Scientist: The target is the flagellar assembly factor FliW from Nautilia: MKFKVKKPIPGFENVEEVELSKVDDTIAVLKDGEGRVLFSLINPFALREYSFDVPSDVKALLNINENSKIEVYNNIVMKEPVTESIVNFKAPFLFNLDNQTCAQVILENETFEKMGEFLN

The starting binder is a nanobody, numbered sequentially along its chain rather than by an antibody scheme: EVQLVESGGGVVQPGGSLRLSCVASRIISSYSVFAWYRQTPGNQRDWLATIVSEDNTNYADSVKGRFTVSRDNAKNTVYLQMNSLRPEDTALYYCRDLIFGYWGQGTLVTVSS

Co-folded model of the target and the binder:
Amino acid sequence: MKFKVKKPIPGFENVEEVELSKVDDTIAVLKDGEGRVLFSLINPFALREYSFDVPSDVKALLNINENSKIEVYNNIVMKEPVTESIVNFKAPFLFNLDNQTCAQVILENETFEKMGEFLN
Amino acid sequence: EVQLVESGGGVVQPGGSLRLSCVASRIISSYSVFAWYRQTPGNQRDWLATIVSEDNTNYADSVKGRFTVSRDNAKNTVYLQMNSLRPEDTALYYCRDLIFGYWGQGTLVTVSS
Repeated sequence: MKFKVKKPIPGFENVEEVELSKVDDTIAVLKDGEGRVLFSLINPFALREYSFDVPSDVKALLNINENSKIEVYNNIVMKEPVTESIVNFKAPFLFNLDNQTCAQVILENETFEKMGEFLN
Repeated sequence: EVQLVESGGGVVQPGGSLRLSCVASRIISSYSVFAWYRQTPGNQRDWLATIVSEDNTNYADSVKGRFTVSRDNAKNTVYLQMNSLRPEDTALYYCRDLIFGYWGQGTLVTVSS
């Protein structure tokens, strides 16, 4: 599914459209308009306790209301072995499925964590 | 405004079971993410479980194997099945919509001999 980027993505500020390709209910891939992979993505709620407030500017940019269908994915840097992969909890991507818009949010009180912290 | 209403709390003996319900005022869908928390007096709310989908759940170590979160989207309801209850499970139990940050008012569970 393709989404319009409503807030410049750090490091990819020229990318205005992305494609979210789900691998399963936990893993996805984010591609640019030419099919190049920008990020591997992971559903953070599947990994650990995780919550945040969506900033008011992002709610406005994405036209979010209480009935909106929103998906959340975070960047993961895949490494070998997979336990060394790094999950970015600081910067979730929000995808509004109703209007096909997305933005990345930056969270002040979050961090990067190794995948090994969540594998048992 | 979205409202979440918990129910099913009560008094139960140690080793007993309870099933909590959380009814949402909006239609819940496969995109909705919910969690259960509990709170004892003077403490912050403790996370217990998250449900992303019927097959994608995550639990705090303190309740793993005893508590099960589930959902029935047709009824706009999320459940917490609590088994093998202990006195330390006595608390006010809350559900939360993790996407929009809404909290319920809570339902009281008392586990006492």

Where do they meet?

Colleague: On a surface that combines the target's helical F45, A46 and L47, strand residues I70 to V72, and loops bearing D25, E49, S51 and E66. All three CDRs take part, along with some framework. Every structure is computed, and each effect comes from a prediction model's interface score rather than a measurement.

Scientist: With the starting design as the reference, what does L98A in CDR3 do?

Colleague: It is predicted to be neutral, so leucine stays. Alanine still rests against target F45. Elsewhere, binder Y37 gains a hydrogen bond to target E49 and binder I99 reaches target V72, while binder V2 and F100 lose contacts around target E66. These shifts may offset one another.

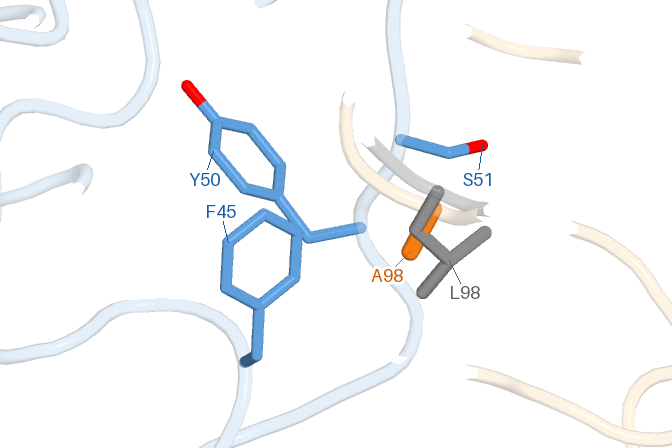
L98A near target F45, Y50 and S51, with the old side chain gray, the new one orange and target residues blue. These views use one predicted model apiece and draw its polar contacts as dashes; the text goes by what most predictions agree on, which may be fewer bonds.

Scientist: What about Y31M, in CDR1?

Colleague: Computed binding goes down sharply. Tyrosine lies against target K69, E71 and L97, and with methionine the model finds no reliable arrangement. A flexible chain may be a poor substitute for a flat ring across those long side chains.

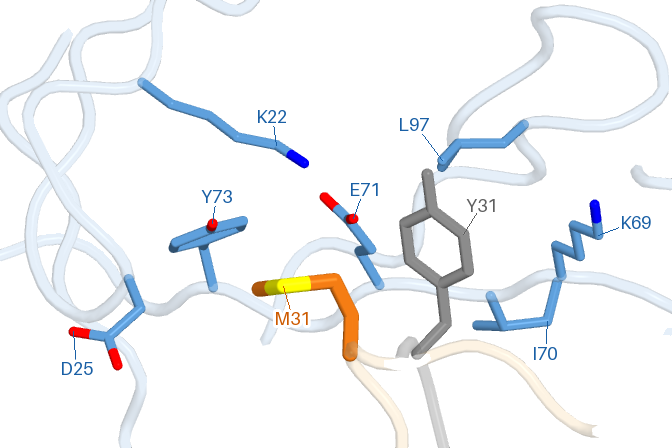
Y31M with target K69, E71, L97 and their neighbors.

Scientist: And Y31I?

Colleague: It underperforms in silico, and its placement is uncertain too. Isoleucine is hydrophobic but short and branched, so it may not span the target surface that tyrosine covers.

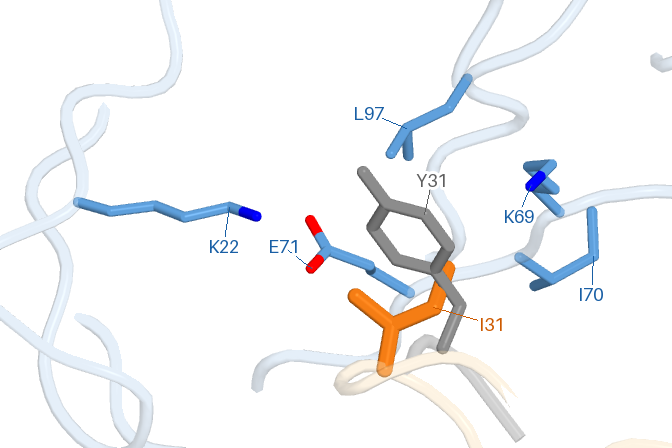
Y31I beside target K22, K69, I70, E71 and L97.

Scientist: How does Y31W compare?

Colleague: It is far inferior by the score, with no dependable model of the complex. Aromatic character alone seems insufficient on the target's K69, E71 and L97 patch. Tyrosine's size or polar tip may matter, and it stays.

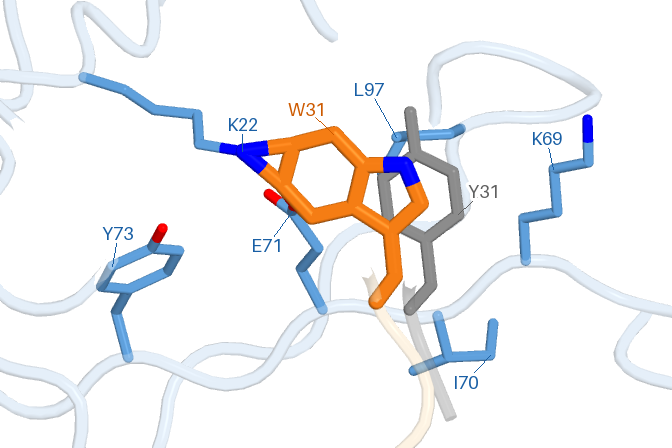
Y31W amid target residues including K69, E71 and L97.

Scientist: What happens with S29N, also in CDR1?

Colleague: Computed binding goes up, and this becomes the reference. Serine has no consistent contact with the target, whereas the longer asparagine just grazes target K69. A polar amide is reasonable beside a lysine, but so faint a contact hardly explains the gain.

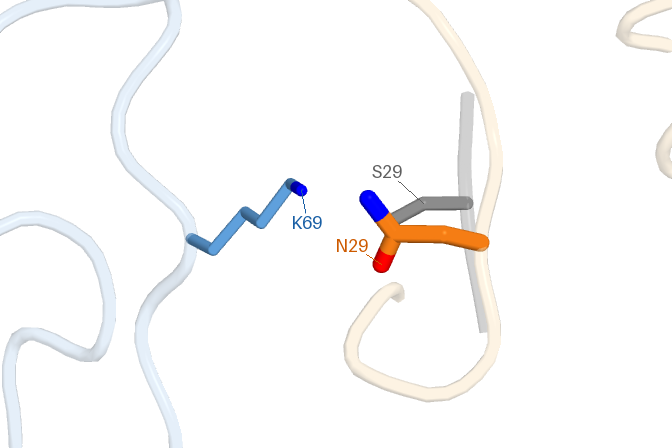
S29N next to target K69.

Scientist: The next step is R96I, in CDR3.

Colleague: That is predicted to be deleterious. Arginine donates a hydrogen bond to target S51, which isoleucine cannot do, and the new side chain makes no lasting contact. Binder Y37 picks up packing and a hydrogen bond with target E49, apparently without compensating. R96 stays.

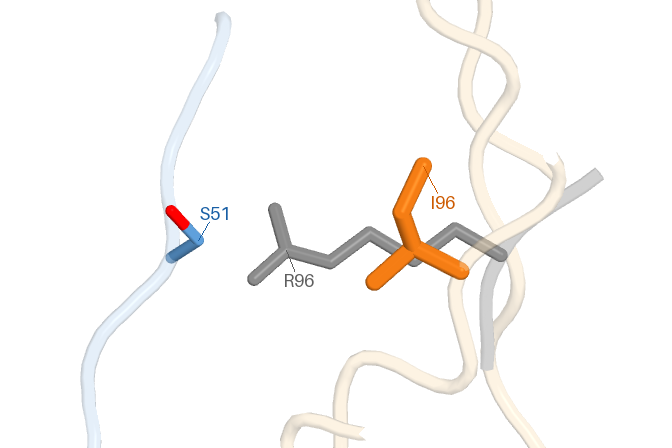
R96I and target S51.

Scientist: What does N29I give?

Colleague: It is inferior to the reference by the score. Asparagine's light touch on target K69 gives way to a complex the model cannot place with confidence. Since serine and asparagine both allow a defined interface, this position may prefer a polar residue.

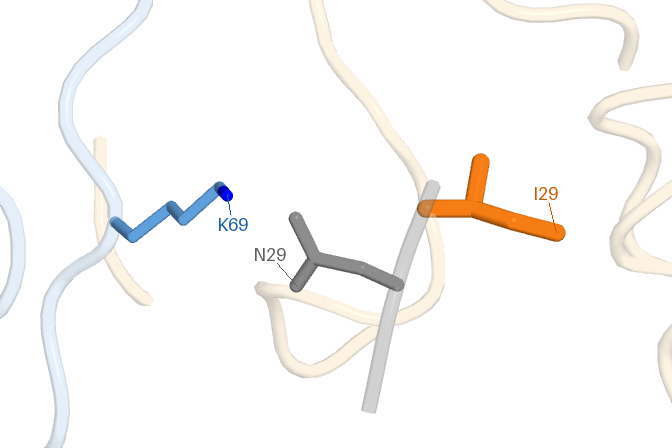
N29I near target K69, with the variant overlaid on the earlier design's pose.

Scientist: Over in CDR2, what about N56F?

Colleague: Computed binding drops steeply. Asparagine packs against target D25 and hydrogen bonds to its backbone and to target T26. Phenylalanine leaves the binding geometry unresolved, plausibly because a bulky ring with no polar groups suits this polar loop badly.

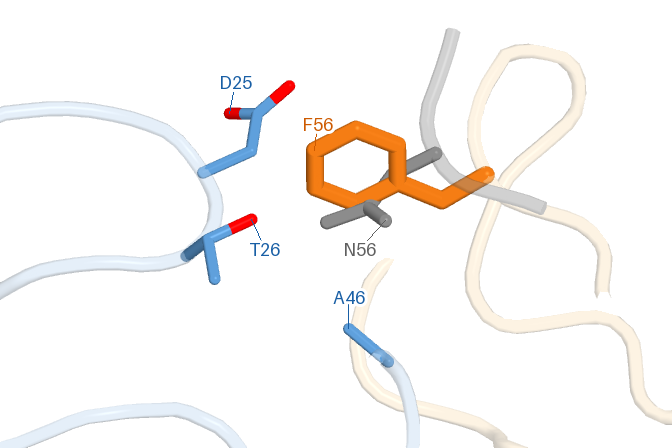
N56F with target D25, T26 and A46.

Scientist: And I99T in CDR3?

Colleague: It underperforms badly in silico. Isoleucine nestles against target F45 and I70, while the threonine variant has no trustworthy pose. Threonine keeps the branching but is smaller and carries a hydroxyl, which probably disrupts this hydrophobic contact.

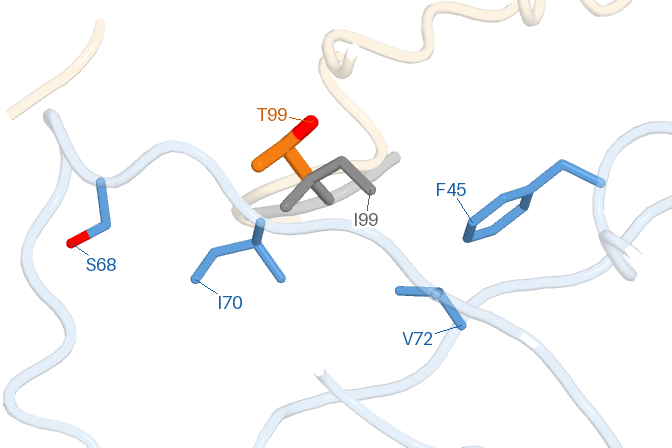
I99T superposed on the earlier design's pose, with target F45, S68, I70 and V72.

Scientist: Back in CDR1, how does Y31R fare?

Colleague: Computed binding goes down. Arginine keeps tyrosine's packing against target E71 and L97 and adds a salt bridge to E71. However, it loses the packing on target K69 and brings positive charge close to target K22. The likely lesson is that a salt bridge has to be weighed against neighboring charges and the packing it displaces.

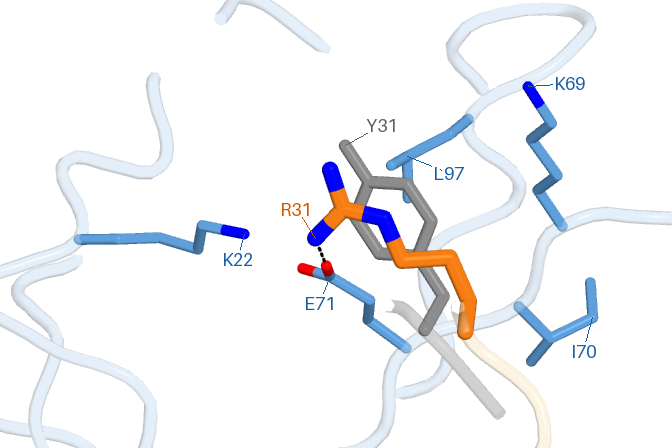
Y31R among target K22, K69, I70, E71 and L97.

Scientist: What is the effect of N56T?

Colleague: It outperforms the reference in silico and replaces it. Asparagine's packing on target D25 and its bonds to that backbone and to target T26 give way to a hydrogen bond from threonine to D25. A hydroxyl suits an aspartate, so a compact, well-placed donor may be worth more here than a broader set of contacts.

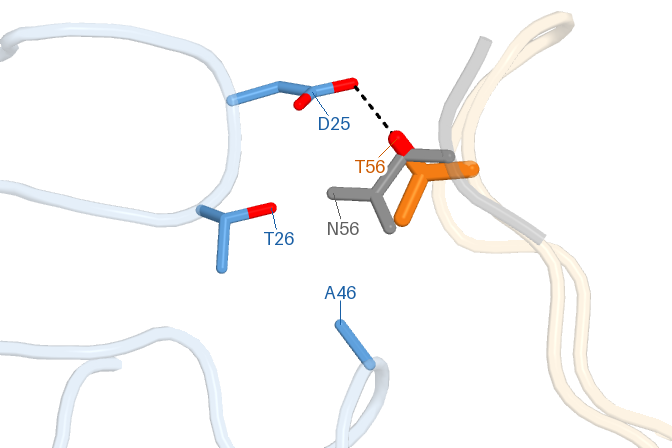
N56T alongside target D25, T26 and A46.

Scientist: With N29 and T56 in place, what does L98G do?

Colleague: It is predicted to be deleterious. Leucine packs against target F45, but glycine only skims F45 and S51. Binder F100 also loses its packing on target S68, though binder Y37 again engages target E49. Given the alanine result, some side chain seems needed here, either to meet F45 or to steady CDR3.

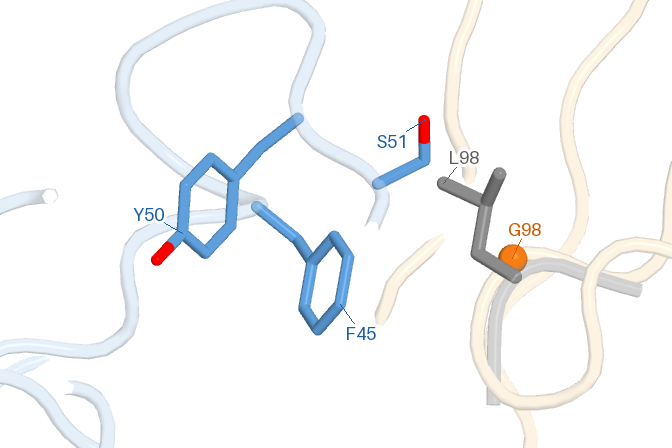
L98G close to target F45, Y50 and S51.

Scientist: And Y102G, at the end of CDR3?

Colleague: By the score, it is inferior. Tyrosine only brushes target E66, and glycine has no persistent contact. That small loss explains little. The ring may instead support the binder's own loop, which glycine would loosen.

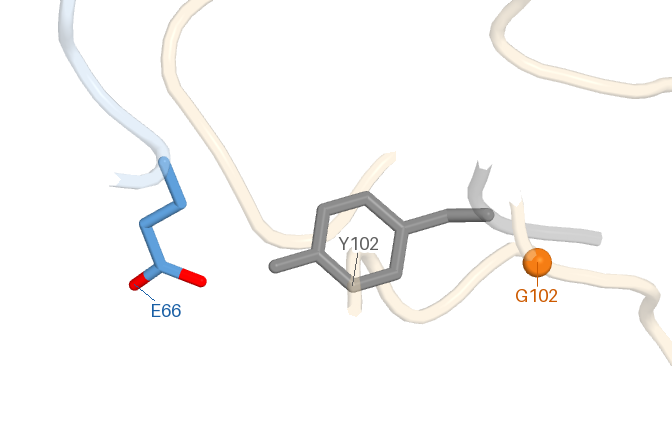
Y102G and target E66.

Scientist: How about L98F?

Colleague: It is predicted to be strongly deleterious. Leucine's contact with target F45 is not replaced by any credible ring stacking, because the model no longer settles on a pose. Together with alanine and glycine, this suggests a limited space that takes a small or medium aliphatic group. L98 stays.

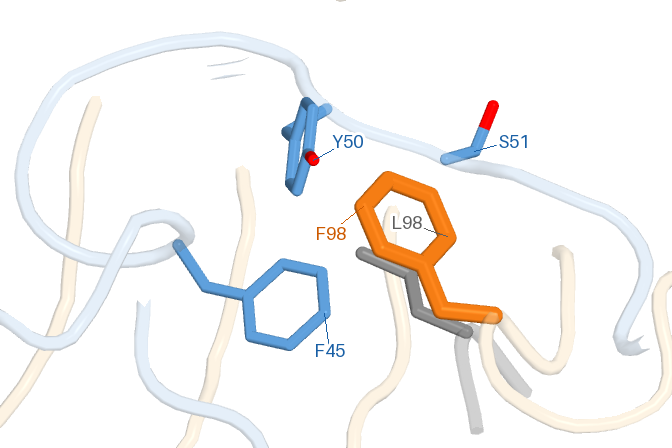
L98F by target F45, Y50 and S51.

Scientist: What comes of N58V, in CDR2?

Colleague: It is superior by the score and becomes the reference. Asparagine packs against target A46 and hydrogen bonds to the backbone of target L47, while valine keeps only the packing. A nonpolar group may simply match alanine's methyl better, and an amide must shed water to form its bond, so that bond may have offered little net benefit.

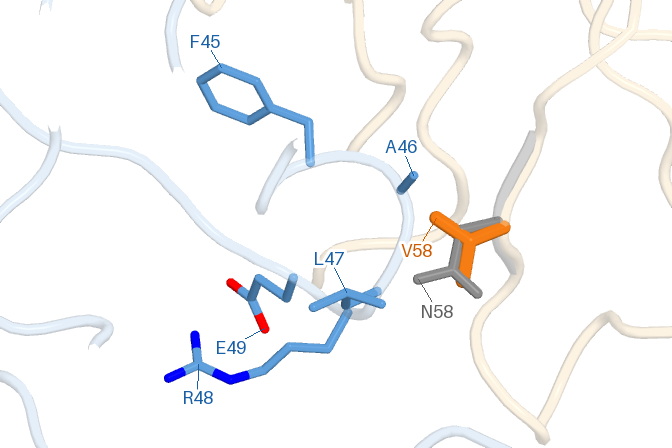
N58V with the target stretch from F45 to E49.

Scientist: And D55S, in the same loop?

Colleague: Computed binding goes up, so this edit is carried forward too. Aspartate makes no steady contact, and serine comes just within reach of target D25. Removing a negative charge near that aspartate could relieve repulsion, though the contacts alone do not establish it.

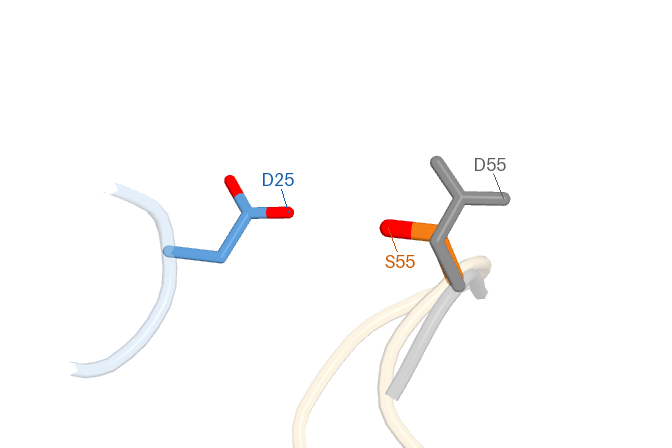
D55S near target D25.

Scientist: Which design is best overall?

Colleague: The one carrying S29N+D55S+N56T+N58V, which is far superior to the start by the score and has a confidently predicted interface. Its sequence is: EVQLVESGGGVVQPGGSLRLSCVASRIINSYSVFAWYRQTPGNQRDWLATIVSESTTVYADSVKGRFTVSRDNAKNTVYLQMNSLRPEDTALYYCRDLIFGYWGQGTLVTVSS

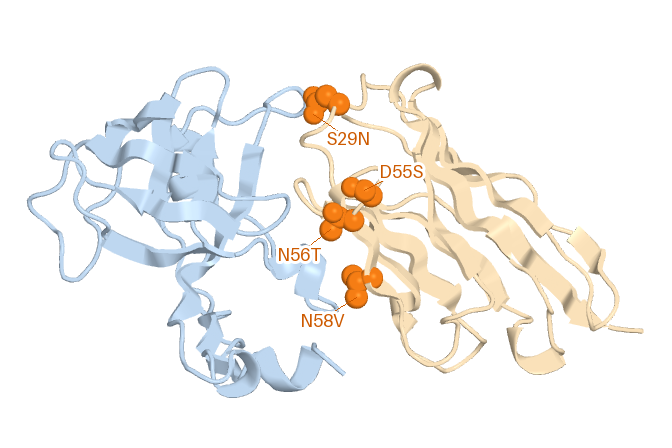
The whole final complex, with the target pale blue, the binder pale orange and side chains that differ from the start as orange spheres.

Scientist: So what does this target want from a binder?

Colleague: The predictions favor hydrophobic cover for target F45, supplied by binder V33, V52, L98 and I99, with I99 and F100 also meeting target I70. Binder position 98 accepts leucine or alanine, and valine at 58 suits target A46. Binder Y31 is preferred over every replacement tried against target K69, E71 and L97.

Around that center, they favor binder R96 bonding to target S51, asparagine at 29, tyrosine at 102, and small, uncharged hydroxyl residues at 55 and 56 by the target's D25 loop. Binder E1, V2, R26 and F100 contact target E66, and binder W47 rests on target E49, although no step edits them.

In the binder, the predictions argue against phenylalanine at 56 or 98, glycine at 98 or 102, threonine at 99, and isoleucine at 29 or 96. They also suggest caution with negative charge near target D25 and positive charge near target K22.